Interviewer: How does an antibody grip a surface where greasy strand residues lie beside charged side chains and exposed backbone? That is the problem posed by this bacterial DUF3782 domain-containing protein.

The target reads: MVVNGKEAIAIEVKSKLSQDDVDEHLERLGKFKRLLPRYQSFNLLGAVAAMVIPGDVARYAYRKGLFVIAQSGEDLVILNDGKFKPQAW

The starting Fv reads: VH: QVQLVESGPGLVQPSQSLSITCTVSGFSSPFLYSHWVRQSPGKGLEWLGVILVSGSTHYNAAFISRLSITKDNSKSQVFFKMNSLQPNDTAVYYCDRKHLIMEDLVYWGQGTLVTVSA VL: DVLMTQSPLSLPVSLGDQASISCRSSQTVQNGDGINFLEWYLQKPGQSPKLLIYKASNLAYGVPDRFSGSGSGTDFTLKISRVEAEDLGVYYCFQSLHNPNTFGGGTKLEIK

Modelled complex:
């Protein structure tokens, strides 16, 4: 998790992303502030990252308000377009 | 090569509004959040506000009644508007773009000198 | 507002000297996890500020290792082990834990 004093981002990293991985991450995001009350005033953002992301799983994560990060060769690529609005938890 | 360009008027009449657009080119990331800072001889560096990755804004209370920060991620732009300018608002205005994850990735614009006539 | 007090206001040096700049905050800038939301910037004449140190002690990419940051809570120090000509300018500390975020008044590093 990375913080800038007002926002935090929790990133789930997998080799191949499944919908179950996305759902588990969403559940952890929903519990995060209860488990760490000192972050109550922060905007919590979520991301999923993987080397392999099936297109339907990427769209699912997008619709759930997660940043979606894939590998393209040696680089990381953010799949979200400019219309994406991240969910805050 | 990353470039951060600020655009806005140089001279402003008292009580008029200031609008500055901050555009990043050569780098695109939804993880950028943007502070606005001004610098004047009398007050040094003053933080004005921030628009976060989430789109949430936080303003310095001294400016909150006349300050608006918005963004358009599709254009990699952040917009700064301040109303009711007075001569003591004369300063260099900076856009400071920071990356939420790569914490040392910090870009400052060249600054826009705004002079409010007496 | 959290007041950021820097000392000295002016620091004349000879090239090759060690330099030390202090920043003290009126409230802690350390959060409950022990993270210090304290940055150091250098502004050279005619330029925008440039990040040197983030989270009190982490050197930004491309910043020479003669720079170091230390301290915690309310008391912070920036050190330059051997001042070079490119290090001259005004140094600012900045806290980002409290709203409003606040800068120190600056320390001018200049040649004797």
């Amino acid at each position: 998790m990375v913080v800038n004093g007002k926002e935090a981002i929790a990133i789930e990293v997998k080799s191949k992303l499944s919908q179950d991985d996305v759902d588990e991450h969403l559940e952890r995001l929903g519990k995060f502030k209860r488990l760490l009350p000192r972050y109550q005033s922060f905007n919590l953002l979520g991301a999923v990252a993987a080397m392999v992301i099936p297109g339907d799983v990427a769209r699912y994560a997008y619709r759930k308000g997660l940043f979606v990060i894939a590998q393209s060769g040696e680089d990381l690529v953010i799949l979200n377009d400019g219309k994406f609005k991240p969910q805050a938890w | 090569q990353v470039q951060l360009v600020e655009s806005g008027p140089g001279l402003v009449q008292p009580s008029q509004s200031l609008s500055i657009t901050c555009t990043v080119s050569g780098f695109s990331s939804p993880f950028l959040y943007s502070h606005w800072v001004r610098q004047s001889p009398g007050k040094g560096l003053e933080w004005l506000g921030v628009i976060l990755v989430s789109g949430s804004t936080h303003y310095n209370a001294a400016f909150i009644s006349r300050l608006s920060i918005t963004k358009d991620n599709s254009k990699s732009q952040v917009f700064f508007k301040m109303n009711s300018l007075q001569p003591n608002d004369t300063a260099v205005y900076y856009c400071d773009r920071k990356h939420l994850i790569m914490e040392d990735l910090v870009y400052w614009g060249q600054g826009t000198l705004v002079t409010v006539s007496a | 507002d959290v007041l950021m007090t820097q000392s000295p206001l002016s620091l004349p040096v000879s090239l090759g000297d060690q330099a030390s700049i202090s920043c003290r905050s009126s409230q802690t800038v350390q959060n409950g996890d022990g993270i210090n939301f304290l940055e150091w910037y250098l502004q050279k004449p005619g330029q925008s500020p440039k990040l040197l140190i983030y989270k009190a002690s982490n050197l930004a990419y491309g910043v020479p290792d003669r720079f170091s940051g230390s301290g915690s809570g309310t008391d912070f120090t920036l050190k330059i082990s051997r001042v070079e000509a490119e290090d001259l300018g005004v140094y600012y500390c900045f806290q980002s834990l409290h709203n409003p975020n606040t800068f120190g008044g600056g320390t001018k590093l200049e040649i004797k």

Designer: It needs nonpolar contact and well-placed polar partners together. Every structure and binding outcome here comes from a model's assessment of the interface, not from measurement. Numbering is sequential along each chain, H: and L: mark the heavy and light chains, and unprefixed residues are the target's.

Interviewer: What does H:p.Leu52Tyr + H:p.Val53Asn + H:p.Ser54Tyr do?

Designer: It comes out behind in the prediction, with no reliable placement. In the parent sequence, this CDR-H2 stretch hydrogen-bonds to Glu7 and Asn43, while H:Val53 rests against Leu45 and Phe67. Added bulk and lost nonpolar contact could both disturb that fit.

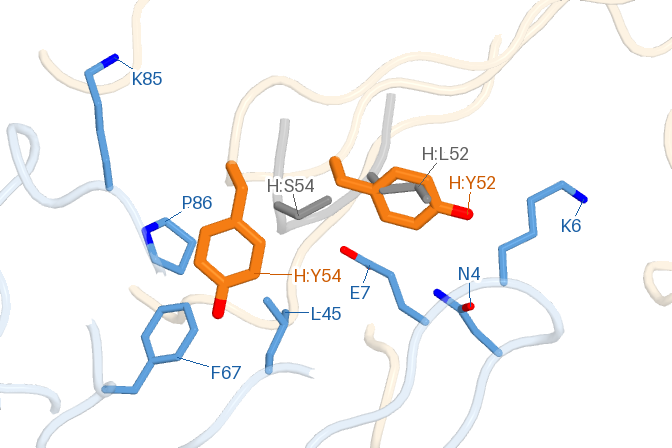
H:p.Ser54Tyr and H:p.Leu52Tyr are overlaid on the earlier pose near Lys6 and Glu7, with old side chains gray, new ones orange and target residues blue. Dashes in these pictures mark polar contacts in a single prediction; some don't hold up in repeat predictions, and the text doesn't count them.

Interviewer: And H:p.Ser29Asn + H:p.Leu100Tyr + L:p.Ile35Phe?

Designer: The calculation disfavors it and finds no dependable pose. H:Ser29 and L:Ile35 only graze the target, whereas H:Leu100 in CDR-H3 lies against Asn4 and Ile9. A rigid ring may fit poorly there, though the change isn't isolated.

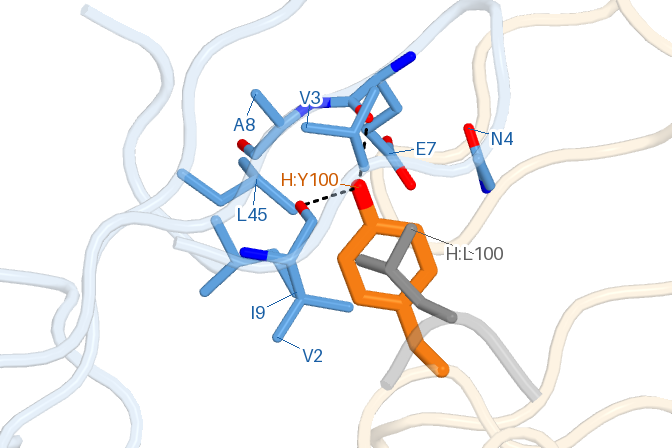
H:p.Leu100Tyr is shown with Asn4, Glu7 and Ile9.

Interviewer: What about H:p.Val50Ile + H:p.Val53His?

Designer: It underperforms in silico, and its docking is uncertain. H:Val50 only brushes Lys6, so I suspect the polar histidine, which replaces the valine facing Leu45 and Phe67.

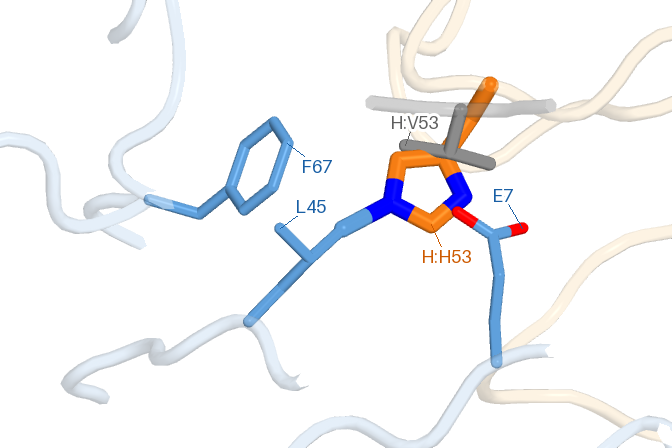
H:p.Val53His is shown with Glu7, Leu45 and Phe67.

Interviewer: How does H:p.Phe31Leu + H:p.His58Tyr + L:p.Asn99Asp fare?

Designer: It comes out far ahead in the prediction and becomes the parent sequence. L:Asp99 in CDR-L3 forms a salt bridge with Lys6, where asparagine had no lasting contact. H:Tyr58 lies along that lysine, as histidine did. H:Leu31 keeps Phe67 and Ile78 but gives up Ile9 and Ile69, and H:Ile101 gains Ile11. The charge pair is a plausible contributor, but the credit is shared.

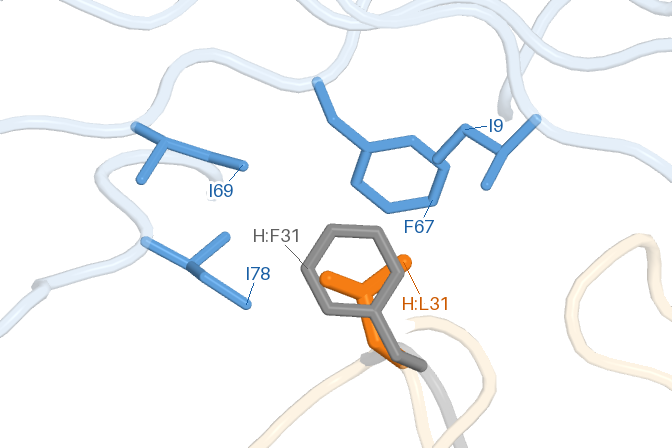
H:p.Phe31Leu is shown with Ile9, Phe67, Ile69 and Ile78.

Interviewer: Take H:p.Glu103Val + L:p.Phe37Tyr.

Designer: The calculation rates it about level, so the parent sequence stays. L:Tyr37 covers Val3, Asn4 and Gly5 as phenylalanine does. H:Val103 nearly loses Val2, and L:Asp33 loses its bonds to Arg38 and Tyr39, which suggests those contacts are dispensable.

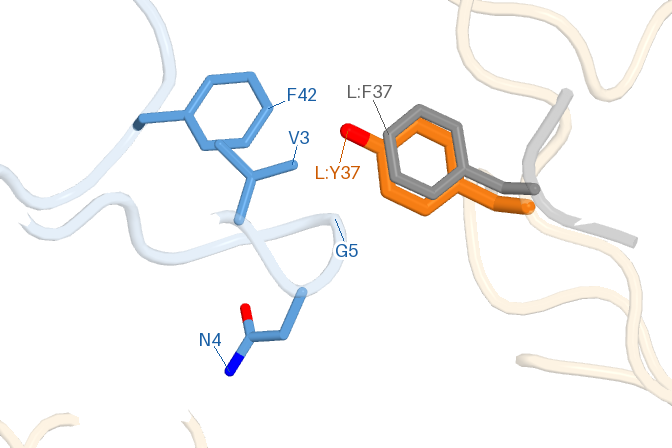
L:p.Phe37Tyr is shown with Val3, Asn4 and Gly5.

Interviewer: What of H:p.Pro30Val + H:p.Leu100Ile + L:p.Asp33Gln?

Designer: This mutant outperforms in silico and is carried forward. H:Val30 keeps Phe67 and Ile78, and H:Ile100 trades Asn4 for Glu7 while holding Ile9. L:Gln33 leans on Tyr39, without the aspartate's hydrogen bond or its salt bridge to Arg38. H:Val50 also loses Lys6, and H:Ser56 its bond to Asn43. The contacts don't explain the gain.

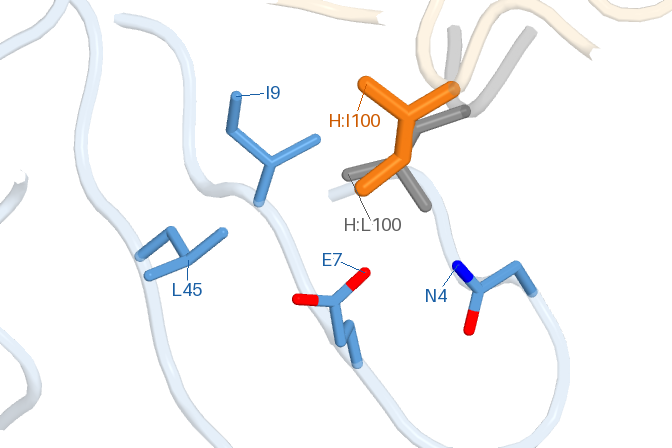
H:p.Leu100Ile is shown with Asn4, Glu7 and Ile9.

Interviewer: And H:p.Met102Leu alone?

Designer: It ties in the prediction and isn't kept. Either nonpolar side chain reaches Leu76 from CDR-H3.

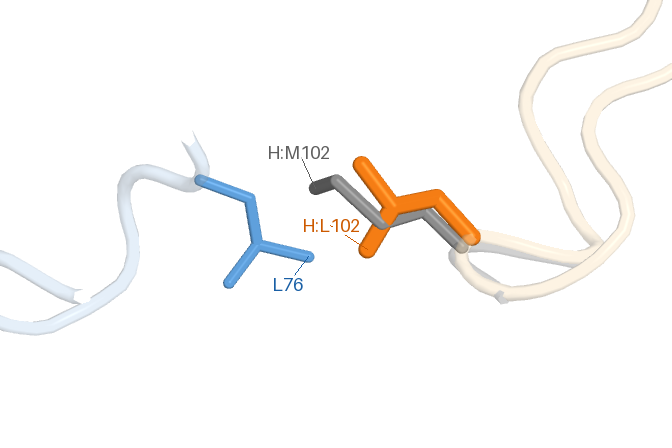
H:p.Met102Leu is shown with Leu76.

Interviewer: What happens with H:p.Val53Tyr + H:p.Met102Asp + L:p.Asn101Tyr?

Designer: It is strongly disfavored by the calculation, with no trustworthy pose. Tyrosine may crowd the valine's place beside Leu45 and Phe67, and aspartate would bring charge to the greasy Leu76. The third change adds bulk where L:Asn101 just skims Lys6.

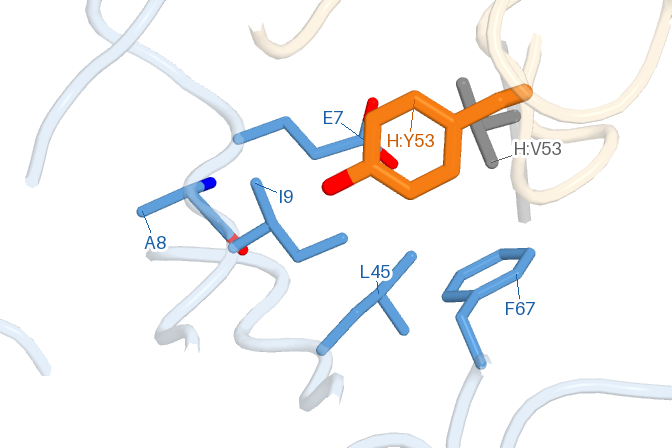
H:p.Val53Tyr is shown with Glu7, Leu45 and Phe67.

Interviewer: How about H:p.Met102Leu + L:p.Ala60Lys?

Designer: It holds even in silico, leaving the parent sequence in place. Leucine again meets Leu76, and L:60 makes no persistent contact as either residue.

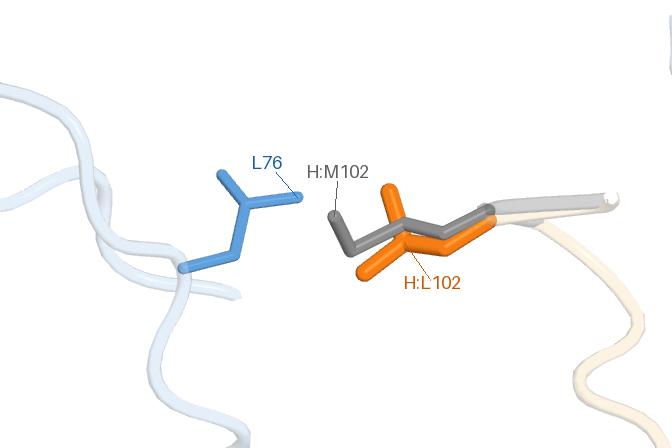
H:p.Met102Leu is drawn beside Leu76.

Interviewer: And H:p.Val50Gln + L:p.Gly32Ala?

Designer: The calculation favors it, making it the parent sequence. Unlike valine, H:Gln50 hydrogen-bonds to Lys6, whose ammonium group suits an amide oxygen. That may outweigh the loss of the L:Gly32 backbone bond to Arg38 and of the H:Ile100 contact with Glu7, though neither change is tested alone.

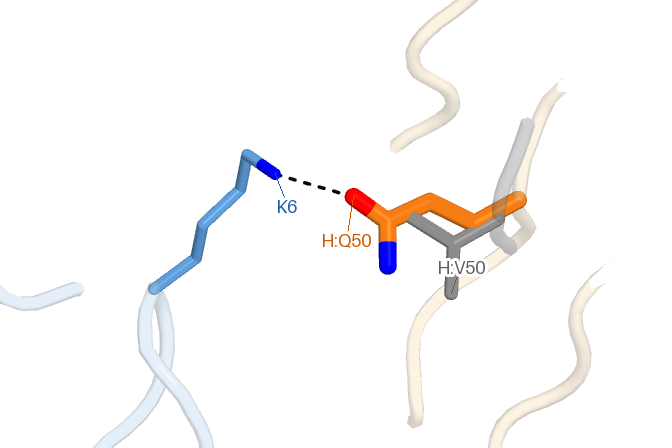
H:p.Val50Gln is shown with Lys6.

Interviewer: What does H:p.Ser56Asp do?

Designer: It draws level in the prediction and is left aside. Aspartate hydrogen-bonds to Asn43, which serine scarcely reaches, and H:Ile100 regains Glu7. The cost of stripping water from a carboxylate may cancel the benefit.

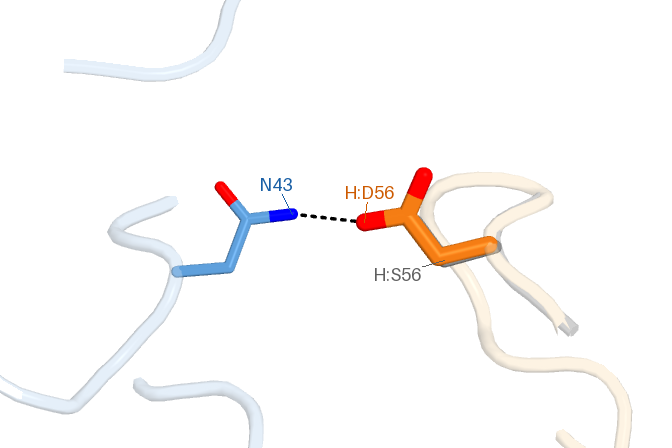
H:p.Ser56Asp is shown with Asn43.

Interviewer: Consider H:p.Val53Ile + H:p.Tyr58Glu + L:p.Phe37Leu.

Designer: It underperforms in silico. H:Ile53 preserves the valine's contacts and H:Glu58 adds a salt bridge to Lys6, but H:Gln50 loses its bond there. L:Leu37 retains only Gly5, while H:Ile101 loses Ile9 and H:Glu103 loses Val2. New contacts, from H:Ile100 to Val3 and Asn4 and from L:Gln33 to Phe42, apparently don't compensate.

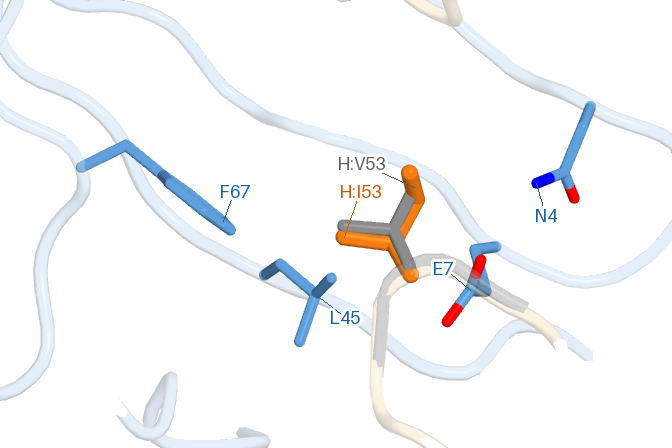
H:p.Val53Ile is shown with Glu7, Leu45 and Phe67.

Interviewer: And H:p.Ile100Met?

Designer: It comes out ahead in the prediction and takes over as the parent sequence. Isoleucine touches Ile9, whereas methionine also reaches Val3, Asn4, Glu7 and Ala8. This change stands alone, so it earns the credit. Its flexible, unbranched chain probably follows the strands more closely.

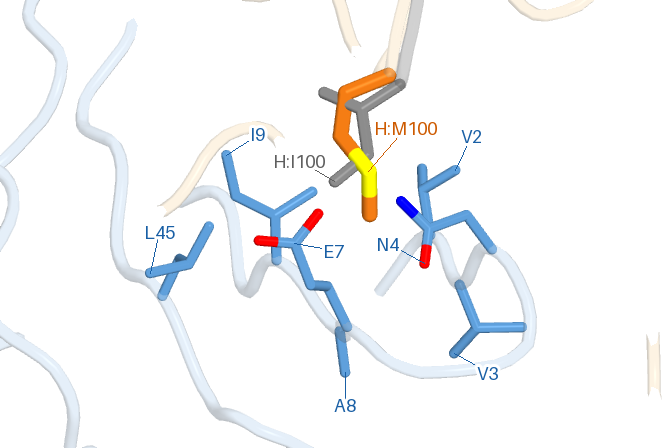
H:p.Ile100Met is shown with Val3, Asn4, Glu7, Ala8 and Ile9.

Interviewer: What about H:p.Val53Lys + L:p.Lys55Leu?

Designer: It falls far behind in the prediction, with no credible placement. Lysine would put charge beside Leu45 and Phe67, and leucine cannot supply the hydrogen bond that L:Lys55 makes to the Val3 backbone.

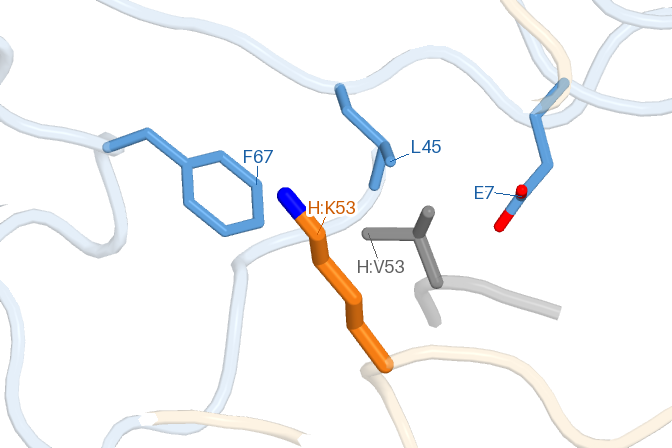
H:p.Val53Lys is overlaid on the earlier pose beside Glu7, Leu45 and Phe67.

Interviewer: How does H:p.Gln50Tyr + H:p.Val53His + H:p.Met100His do?

Designer: The calculation disfavors it heavily and leaves the pose unresolved. Rings replace the amide bonded to Lys6, the valine against Leu45 and Phe67, and the methionine along the strands. Any could be responsible.

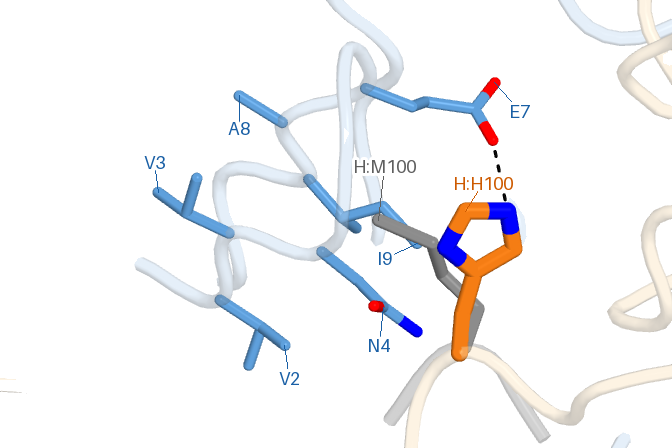
H:p.Met100His is shown with Val3, Asn4, Glu7 and Ile9.

Interviewer: And H:p.Leu52Tyr + H:p.Met100Lys + L:p.Phe37Met?

Designer: It underperforms badly in silico, without a dependable docking. Lysine is flexible like methionine but may bury a charge near Ile9. The mutant also enlarges the residue against Lys6 and Glu7 and removes the ring over Val3, Asn4 and Gly5.

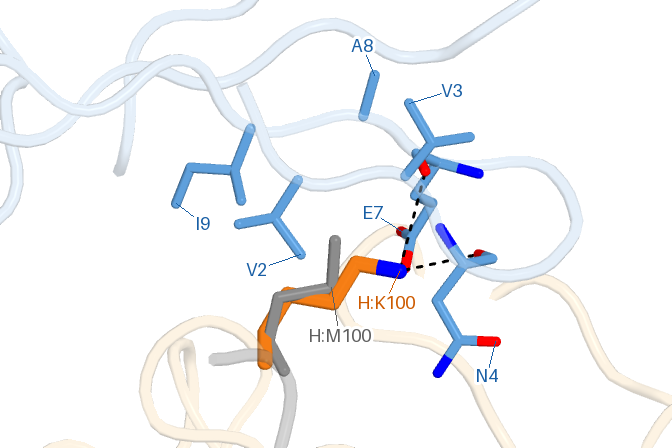
H:p.Met100Lys is shown with Val3, Asn4, Glu7 and Ile9.

Interviewer: What of H:p.Val30Trp + L:p.Asp99Tyr?

Designer: It comes out far behind in the prediction. H:Trp30 keeps Phe67 but leaves Ile78 for Asp81, Gly82 and Phe84, and framework H:Asn73 loses Gly82. L:Tyr99 touches Lys6 without the salt bridge, and H:Gln50 loses its bond and H:Leu52 its contact there. Unravelling the group around Lys6 is a likely cost.

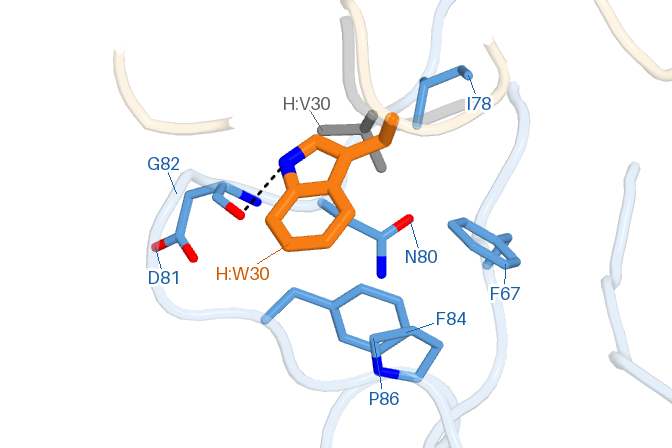
H:p.Val30Trp is shown with Phe67, Ile78, Asp81, Gly82 and Phe84.

Interviewer: Which design stands best overall?

Designer: The mutant that introduces H:Met100, which is predicted to be far ahead of the start and has a confidently modelled interface.

It reads: VH: QVQLVESGPGLVQPSQSLSITCTVSGFSSVLLYSHWVRQSPGKGLEWLGQILVSGSTYYNAAFISRLSITKDNSKSQVFFKMNSLQPNDTAVYYCDRKHMIMEDLVYWGQGTLVTVSA VL: DVLMTQSPLSLPVSLGDQASISCRSSQTVQNAQGINFLEWYLQKPGQSPKLLIYKASNLAYGVPDRFSGSGSGTDFTLKISRVEAEDLGVYYCFQSLHDPNTFGGGTKLEIK

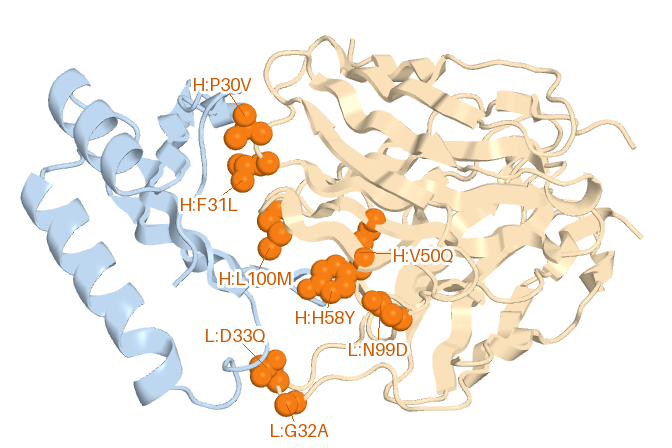
The final complex shows the target in pale blue and the binder in pale orange, with side chains that differ from the start as orange spheres.

Interviewer: So what does this target want?

Designer: The predictions favor surrounding Lys6 with an acid at L:99, an amide at H:50, and H:Leu52 and H:Tyr58 alongside. They favor methionine at H:100 along the strands by Ile9, an aromatic ring at L:37, and modest nonpolar side chains at H:30, H:31 and H:53 for the patch of Leu45, Phe67 and Ile78. Methionine or leucine at H:102 serves Leu76. The best model also retains the bonds from H:Val53 and H:Ser54 to Glu7 and from L:Lys55 to the Val3 backbone.

They argue against rings or charges at H:53 and H:100, and extra bulk at H:30 and H:52, although those changes all come in combinations. An added hydrogen bond or salt bridge does not by itself guarantee better predicted binding.